Fitting a nanobody to a patch that is both greasy and charged

Some protein surfaces make it easy to choose a binder's side chains: a greasy pocket wants grease, and a charged ridge wants the opposite charge. The site discussed here offers both at once. Oily side chains lie close to acidic and basic ones, partly on helices and partly on loops. A binder has to cover the oily part without burying a charge that has no partner.

The target is a Myb/SANT-like domain-containing protein from the plant Acorus calamus, and the sequence shown may be only one domain of it. The binder is a nanobody, a single antibody domain that usually grips with three loops, CDR1, CDR2 and CDR3. Structures and binding effects alike were computed, not measured; they are plausible, but they are only predictions.

Target sequence: MDPTMSRFMQKCLVEHAEKGMKIDNTFKRPAFIATARAVSEKFNVLCTDSNVENHLRTLKTKYSQIKRLKNMSGVGWDDTLKMITMDNDAYNEYVQAHVKDEPYLNKPIEIYDEMMIICGDDQATEVLHDQ

Starting nanobody: QVKLEESGGGLVQAGRSLRLSCAASEHISSFFAMGWFRQAPGKERESVAVIIIDDGRTSYADSVKGRFTISRDNAKKTLYLQMNSLKPEDTAVYYCAAFRLSSRSWSSWGQGTQVTVSS

The two are predicted to dock like this:
Amino acid sequence: MDPTMSRFMQKCLVEHAEKGMKIDNTFKRPAFIATARAVSEKFNVLCTDSNVENHLRTLKTKYSQIKRLKNMSGVGWDDTLKMITMDNDAYNEYVQAHVKDEPYLNKPIEIYDEMMIICGDDQATEVLHDQ
Amino acid sequence: QVKLEESGGGLVQAGRSLRLSCAASEHISSFFAMGWFRQAPGKERESVAVIIIDDGRTSYADSVKGRFTISRDNAKKTLYLQMNSLKPEDTAVYYCAAFRLSSRSWSSWGQGTQVTVSS
């Protein structure tokens, strides 16, 4: 799926999640159907609810990788830029051995907030604001 | 765990009004969104009304638009649903729910309050 279609689909899914279609970390099927129709109409393509569901699965894998990196020792988090930060020397050494992680380090993560909402899992953090 | 406690349900005649309340055990500003859901016997739970906490945007099911109003009182940690012009089709258990930042879904639920609308 091309990046422009993916961003539009993610925005559609965020709206559906906000309106009650994501319950206990699971989207209701009508959300996938409505999103597929919106993508098909916007881009003049055949996009099915199965295509949306499959792409969400891909996004969940990507989000899981970002979460793992965000929780590594030796990294920081810039919440303004939505960026996993790493000292330049540590970054250069790390990416030589971990080439697949390079795109997610010391670079803003495009549309991170949307990805967090649609890809978030059932695991609540033990530390919450106002606990 | 956040606790959500609904009140205000009951038996009413069609055309009358009810106001539901939902008391939260923590400040509602900690939630991304709050809302009211309902479940009639033999049906899936459905969204009725939602409010996005940060900006106050609301959304309603088509079947209740113009009759129901969601509102909140941040100081009292309370969510409300004003239900006017009630119909027998509105009969259901009504649930207060929150979209928690940590779970990123509708995963915090009250126990529900029964609303029964007689013709």

Numbering simply runs along each chain. On the target, the helices supply Val14, Ile117, Ile118 and Leu128 as oily surface, with Glu18 and Asp122 as acids. The loops add Lys22 and Lys28, which are basic, and Asp24 and Asp121, which are acidic. Each mutant below was compared with the baseline, meaning the best design up to that point.

The first mutant carried S102Q and S105Q, both in CDR3. I'd call the pair a loser for binding the target, as far as the prediction goes, so the baseline stayed as it was. Both substitutions swap a small polar side chain for a longer one. The model gave no trustworthy arrangement of the two proteins before or after, so contacts can't explain the result.

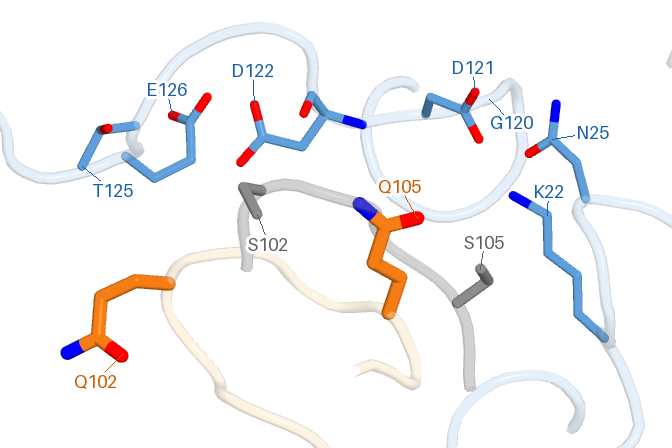
Close-up of S102Q and S105Q, with the old side chains in gray, the new ones in orange and target residues including Asn25, Asp121 and Asp122 in blue. Here and below, any dashes link polar atoms that lie close in one sampled model; only those that persist from model to model count as bonds in the text.

Next came R104N, a single substitution in CDR3 that replaces a long, positive side chain with a short, neutral one. Comment attached to R104N: predicted to hurt binding. The baseline was kept. Again neither version had a dependable pose, so the cause remains open.

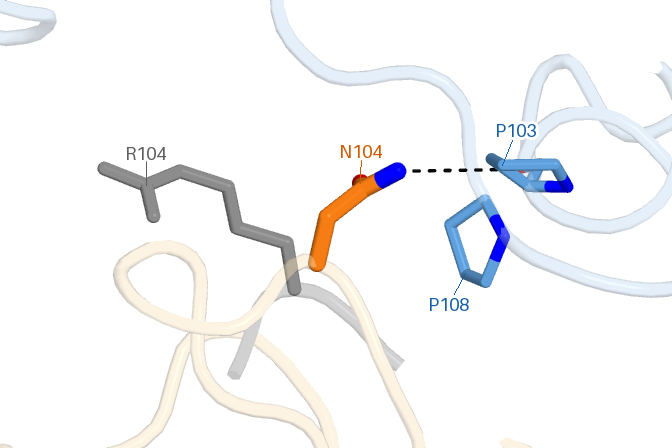
Close-up of R104N, with the old binder laid onto the new pose and the target's Pro103 and Pro108 drawn.

The third mutant combined R57E in CDR2 with F99I and S107F in CDR3. R57E, F99I and S107F vs. the baseline: weaker, by prediction, and not carried forward. The set reverses a charge, removes an aromatic ring and adds another elsewhere. With no reliable pose on either side, nothing shows which change mattered.

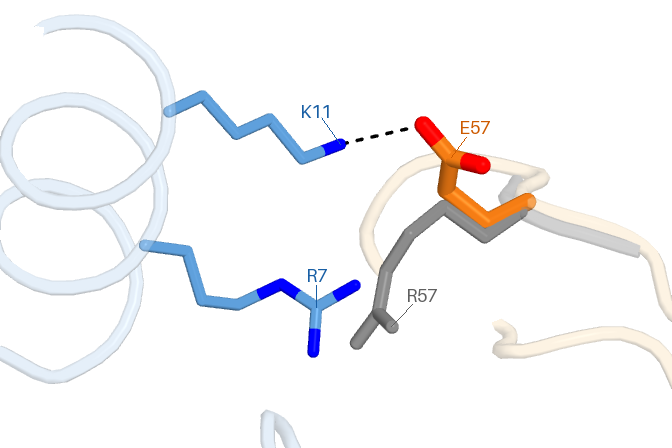
Close-up of R57E, from the mutant that also carried F99I and S107F, with the old binder laid onto the new pose and the target's Arg7 and Lys11 drawn.

R100Y, in CDR3, was tried alone. It makes predicted binding much stronger, and it became the new baseline. The model now offered a readable pose, yet Tyr100 itself held no lasting contact with the target. The benefit may be indirect, but the contacts don't say how.

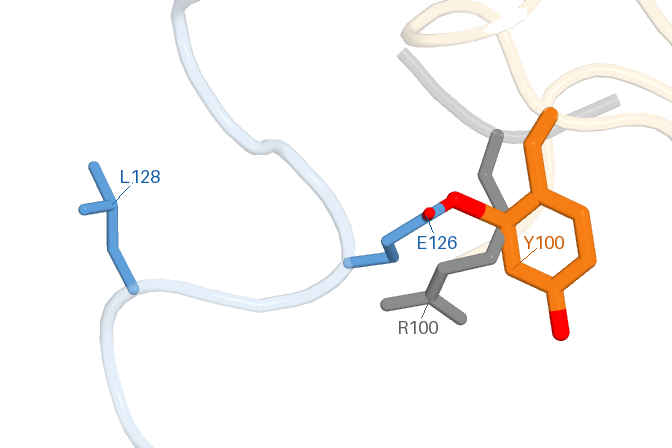
Close-up of R100Y, with the target's Glu126 and Leu128 drawn.

R104I returned to position 104. With it in place, predicted binding to the target is weaker than for the baseline, which was kept. In the baseline, the side chain of Arg104 hydrogen-bonded to the backbone of the target's Ile117 and lay against that residue. Ile104 instead nestled among Pro30, Ile33 and Ala34, in a different overall pose. An isoleucine side chain can't hydrogen-bond, which may be why the original contact was not kept.

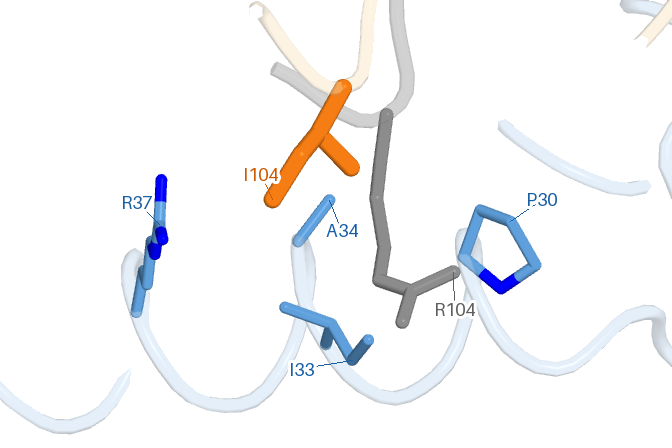
Close-up of R104I, with the old binder laid onto the new pose and the target's Pro30, Ile33 and Ala34 drawn.

The next mutant joined F32Y in CDR1 to Y100R and R104G in CDR3. Together they appear beneficial to binding in the prediction, and all three were carried forward, which put the original arginine back at 100. Phe32 had rested on the target's Glu18; Tyr32 kept that contact, added a hydrogen bond to Glu18 and touched Ile117. Arg100, like Tyr100, had no lasting contact. Gly104 gave up the side-chain contacts with Ile117, but its backbone hydrogen-bonded to Lys22. Elsewhere, Arg57 gained a salt bridge with Glu18, while Ser103 and Ser105 lost hydrogen bonds to Lys22. Tyrosine's hydroxyl, absent in phenylalanine, plausibly helped, though the three changes were never separated.

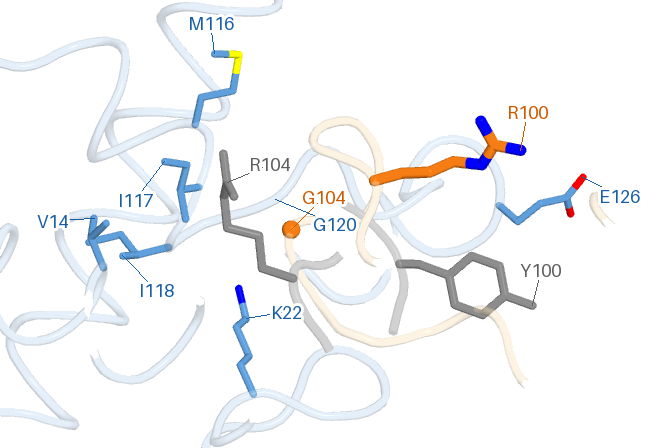
Close-up of Y100R and R104G, from the mutant that also carried F32Y, with target residues including Lys22, Ile117 and Ile118 drawn.

Then came Y32W, L101R and G104R. I'd call this trio a loser for binding the target, again only as a prediction, and the baseline stood. Trp32 kept the hydrogen bond to Glu18 and the contact with Ile117. Leu101 had sat against the target's Met116 and Ile117, whereas Arg101 found no stable partner. Arg104 kept the backbone hydrogen bond to Lys22 and added one to Tyr63. Replacing an oily side chain with a charged one at 101 is a likely cost, but not a proven one.

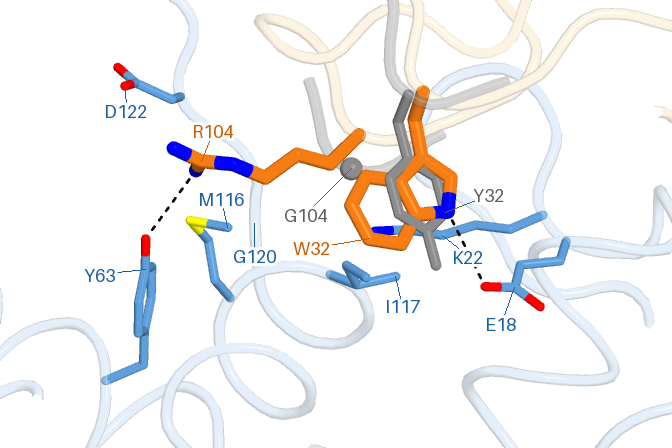
Close-up of Y32W and G104R, from the mutant that also carried L101R, with target residues including Glu18, Lys22 and Tyr63 drawn.

L101I, S103A and G104S changed three CDR3 positions. Comment attached to this set: predicted to hurt binding badly. It was dropped. The binder moved to a different pose, where Ile101 met Met83 and Asn106 and the side chain of Ser104 hydrogen-bonded to the backbone of Met86. Ser103, which had only grazed the target before, became an alanine with no lasting contact. The substitutions are modest in size, and the contacts don't reveal which one triggered the move.

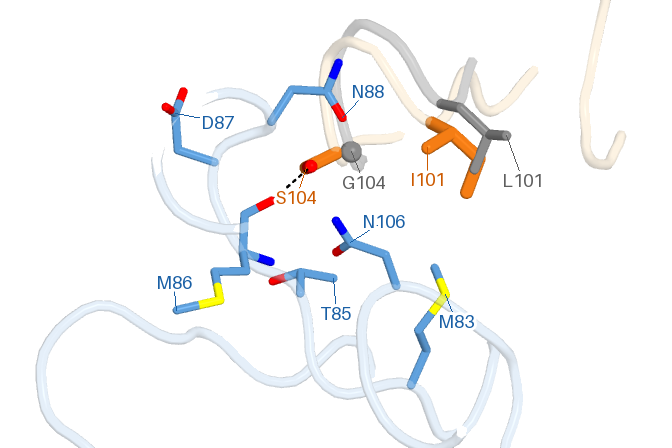
Close-up of L101I and G104S, with the old binder laid onto the new pose and target residues including Met83, Met86 and Asn106 drawn.

S102P and S105R vs. the baseline: far weaker, by prediction, so the baseline remained. Ser102 had paired backbone to backbone with the target's Asp121 and Asp122. Ser105 had touched Lys22 and Asp24, and its side chain had hydrogen-bonded to the backbone of Asn25. The mutant had no trustworthy pose. Arginine is far bulkier than serine, which may not suit the space at 105.

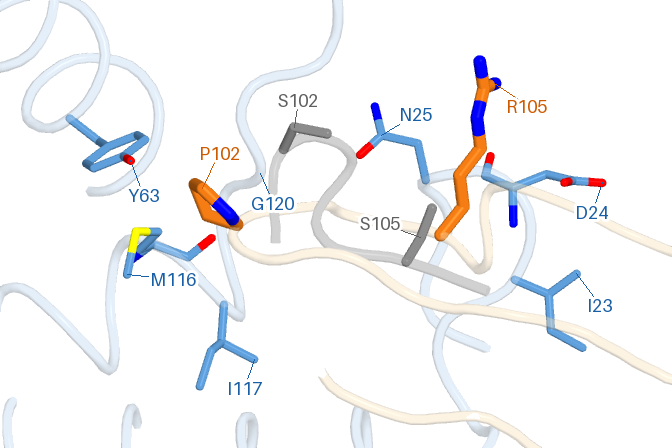
Close-up of S102P and S105R, with the mutant laid onto the earlier design's pose and target residues including Asp24, Asn25 and Ile117 drawn.

F99I and S102H came next. This pair makes predicted binding far weaker, and neither substitution was kept. Phe99 had lain against the target's Ala17 and Ile117, while Ser102 had made its backbone pairing with Asp121 and Asp122. No dependable pose shows what became of either. Isoleucine lacks phenylalanine's broad aromatic face, a possible reason for the loss.

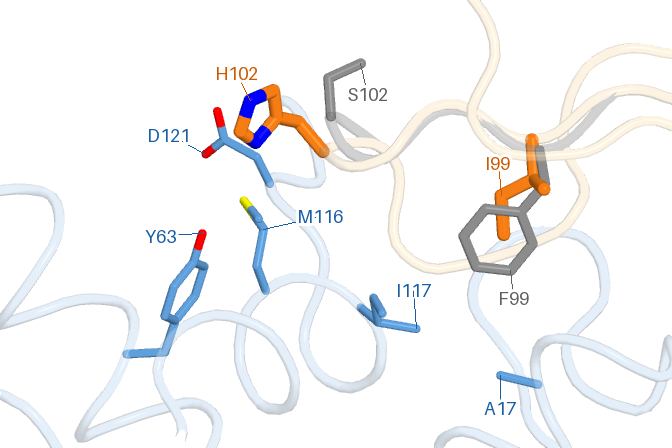
Close-up of F99I and S102H, with the mutant laid onto the earlier design's pose and target residues including Ala17, Ile117 and Asp121 drawn.

The next mutant had Y32F in CDR1, with F99R and L101Q in CDR3. With these in place, predicted binding to the target is much weaker than for the baseline, which was retained. Tyr32 had hydrogen-bonded to Glu18, Phe99 had covered Ala17 and Ile117, and Leu101 had covered Met116 and Ile117. The new pose could not be trusted. Putting a charged and a polar side chain where two oily ones had met oily surface probably contributed.

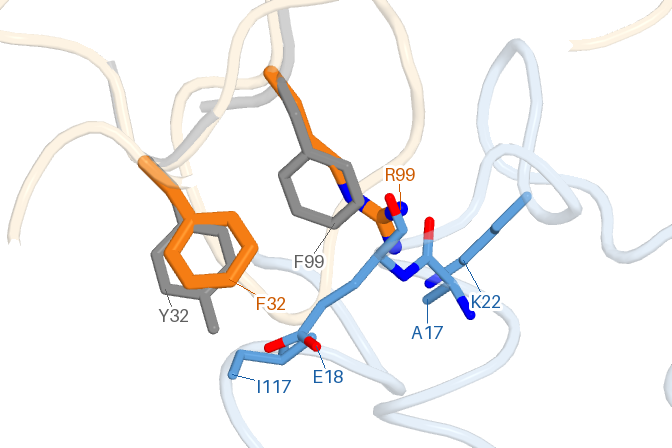
Close-up of Y32F and F99R, from the mutant that also carried L101Q, with the mutant laid onto the earlier design's pose and target residues including Ala17, Glu18 and Ile117 drawn.

R57L, in CDR2, was combined with S102L and S105R in CDR3. The combination appears strongly detrimental to binding in the prediction, and the baseline was unchanged. Arg57 had formed a salt bridge with the target's Glu18, which an uncharged leucine cannot do. The serines at 102 and 105 had made the same contacts described above. With no reliable pose for the mutant, the lost charge pairing is only one candidate cause.

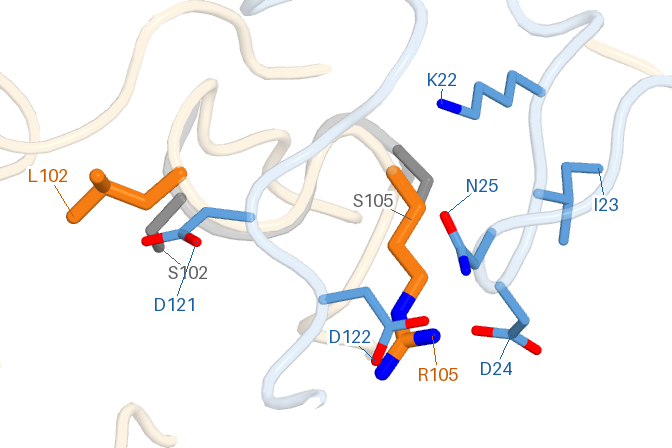
Close-up of S102L and S105R, from the mutant that also carried R57L, with the mutant laid onto the earlier design's pose and target residues including Lys22, Asn25 and Asp122 drawn.

D54N in CDR2 was paired with G104W in CDR3. I'd call the pair a winner for binding the target, as predicted, and it became the baseline. Asn54 merely grazed His129, where Asp54 had no stable contact. Trp104 spread over Val14, Glu18, Ile117, Ile118 and Leu128, and its side chain hydrogen-bonded to the backbone of Val14. Gly104's backbone bond to Lys22 was lost, as was the Arg57 salt bridge with Glu18. A large aromatic side chain suits so much oily surface, which probably accounts for some of the gain.

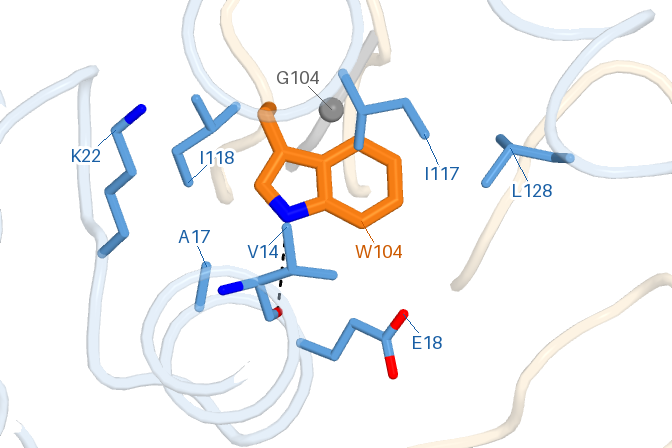
Close-up of G104W, from the mutant that also carried D54N, with target residues including Val14, Ile117, Ile118 and Leu128 drawn.

L101P, W104R and S107D were all in CDR3. Comment attached to these three: predicted to hurt binding severely. None was kept. Leu101 had touched the target's Thr125 and Leu128 and paired by backbone with Asp121; Pro101 had no lasting contact. Arg104 gained a salt bridge with Asp121 and hydrogen bonds to Tyr63 and the backbone of Met116, but gave up Val14, Ile118 and Leu128. Asp107, like Ser107, only brushed Asp24. The new polar contacts apparently didn't make up for the lost oily ones.

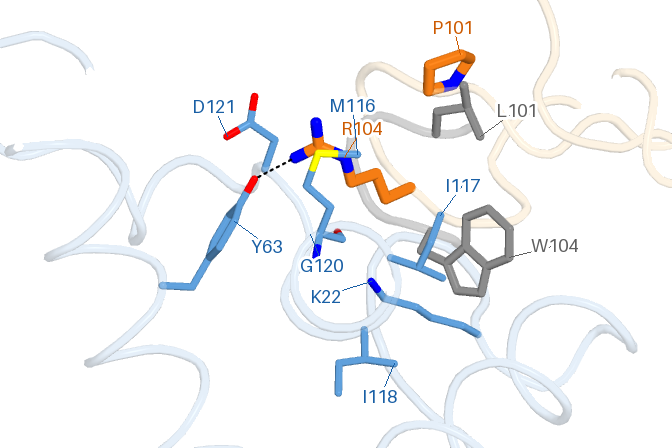
Close-up of L101P and W104R, from the mutant that also carried S107D, with target residues including Tyr63, Met116 and Asp121 drawn.

L101H, S105R and W106R vs. the baseline: far weaker, by prediction, and the baseline held. Trp106 had been busy: its side chain hydrogen-bonded to the backbone of the target's Ala17 and touched Glu18 and Gly20, while its backbone paired with Lys22 and Asp24. The mutant's pose was unreliable. Arginine lacks tryptophan's broad aromatic surface, a plausible but unisolated cause.

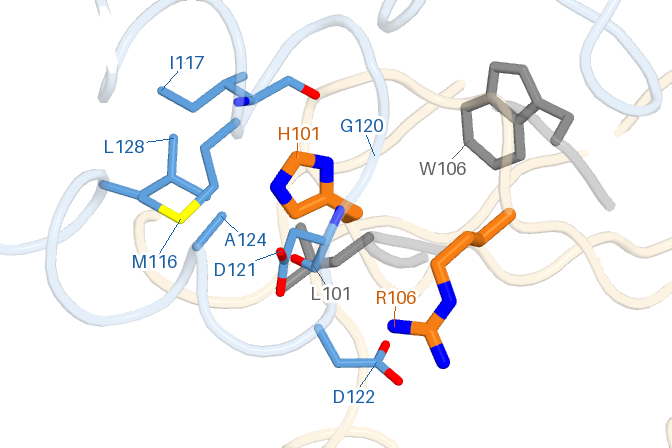
Close-up of L101H and W106R, from the mutant that also carried S105R, with the mutant laid onto the earlier design's pose and target residues including Ile117, Asp121 and Leu128 drawn.

F31L in CDR1 and I52L in CDR2 were tried together. They make predicted binding stronger, and both were carried forward. Position 31 had no lasting contact before or after. Ile52 had only grazed the target's Glu18, whereas Leu52 rested firmly against it. Ser102 lost a backbone hydrogen bond to Asp122. Leucine's different branching may explain the closer fit at 52, though F31L was never tested apart from it.

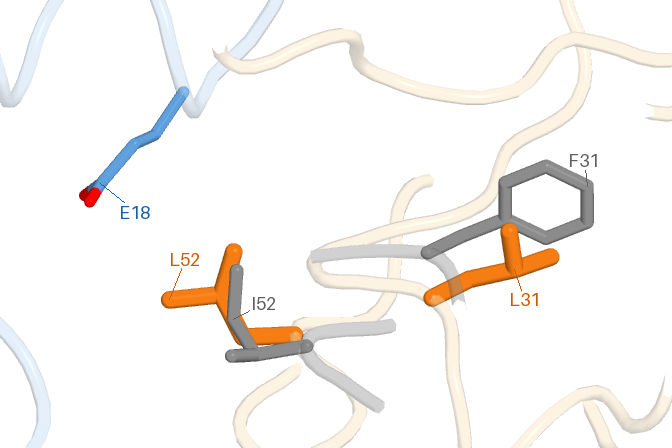
Close-up of F31L and I52L, with the target's Glu18 drawn.

W104R and S107D then appeared without a change at 101. With them in place, predicted binding to the target is much weaker than for the baseline, which stayed. Arg104 again made its salt bridge with Asp121 and its hydrogen bond to Tyr63, while losing Trp104's contacts with Val14, Glu18, Ile117, Ile118 and Leu128. Asp107 still only brushed Asp24. Glu44, in the framework, also lost its salt bridge with Lys28. Losing the tryptophan's oily coverage is again the likeliest reason, and here no proline was involved.

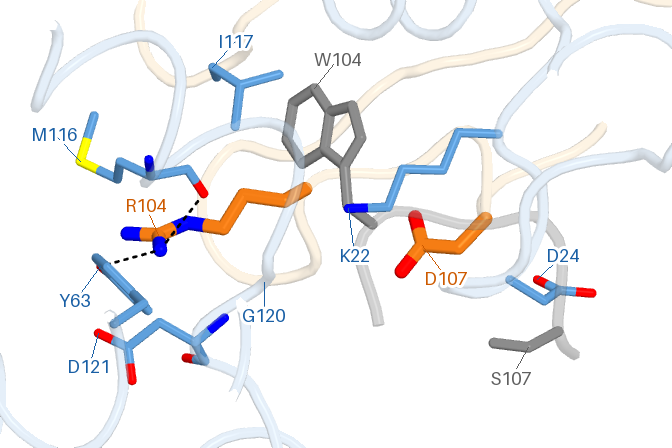
Close-up of W104R and S107D, with target residues including Asp24, Tyr63, Ile117 and Asp121 drawn.

The best design overall was therefore the mutant that added F31L and I52L. Compared with the start, it carries F31L, F32Y, I52L, D54N and R104W, and its predicted binding is far stronger.

Final nanobody: QVKLEESGGGLVQAGRSLRLSCAASEHISSLYAMGWFRQAPGKERESVAVILINDGRTSYADSVKGRFTISRDNAKKTLYLQMNSLKPEDTAVYYCAAFRLSSWSWSSWGQGTQVTVSS

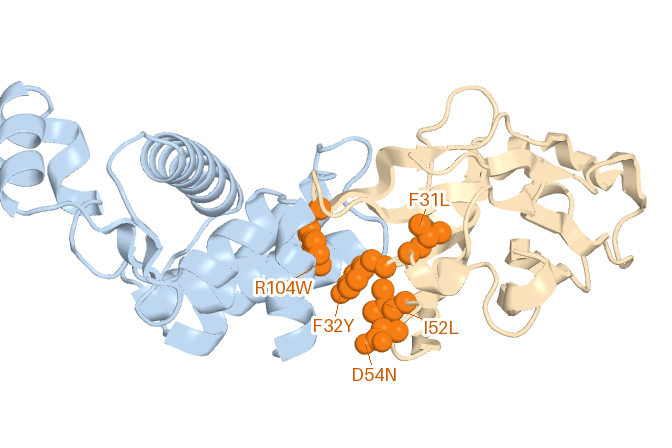
The whole final complex, with the target in pale blue, the binder in pale orange and the side chains that differ from the start shown as orange spheres.

What does this target want from a binder? The predictions favor a CDR3 that covers the oily patch with broad, greasy side chains. At 104 they favor tryptophan, over Val14, Ile117, Ile118 and Leu128; arginine there did much worse twice, though always alongside S107D. Phenylalanine at 99, leucine at 101 and tryptophan at 106 look worth keeping. Every replacement tried at those positions lost, but always in company.

Around that core, polar contacts matter. Tyrosine at 32 can both touch and hydrogen-bond to Glu18, and leucine at 52 rests against the same residue. Small serines at 102 and 105 look safest, since every larger side chain tried there came with a loss. In the framework, Glu44 pairs with Lys28, and Trp109 hydrogen-bonds to Asp24; neither was ever varied.

The predictions advise against trading oily contacts for charged ones, even when the charge finds a partner. They also warn against relying on any single salt bridge: the one between Arg57 and Glu18 disappeared in a mutant that improved.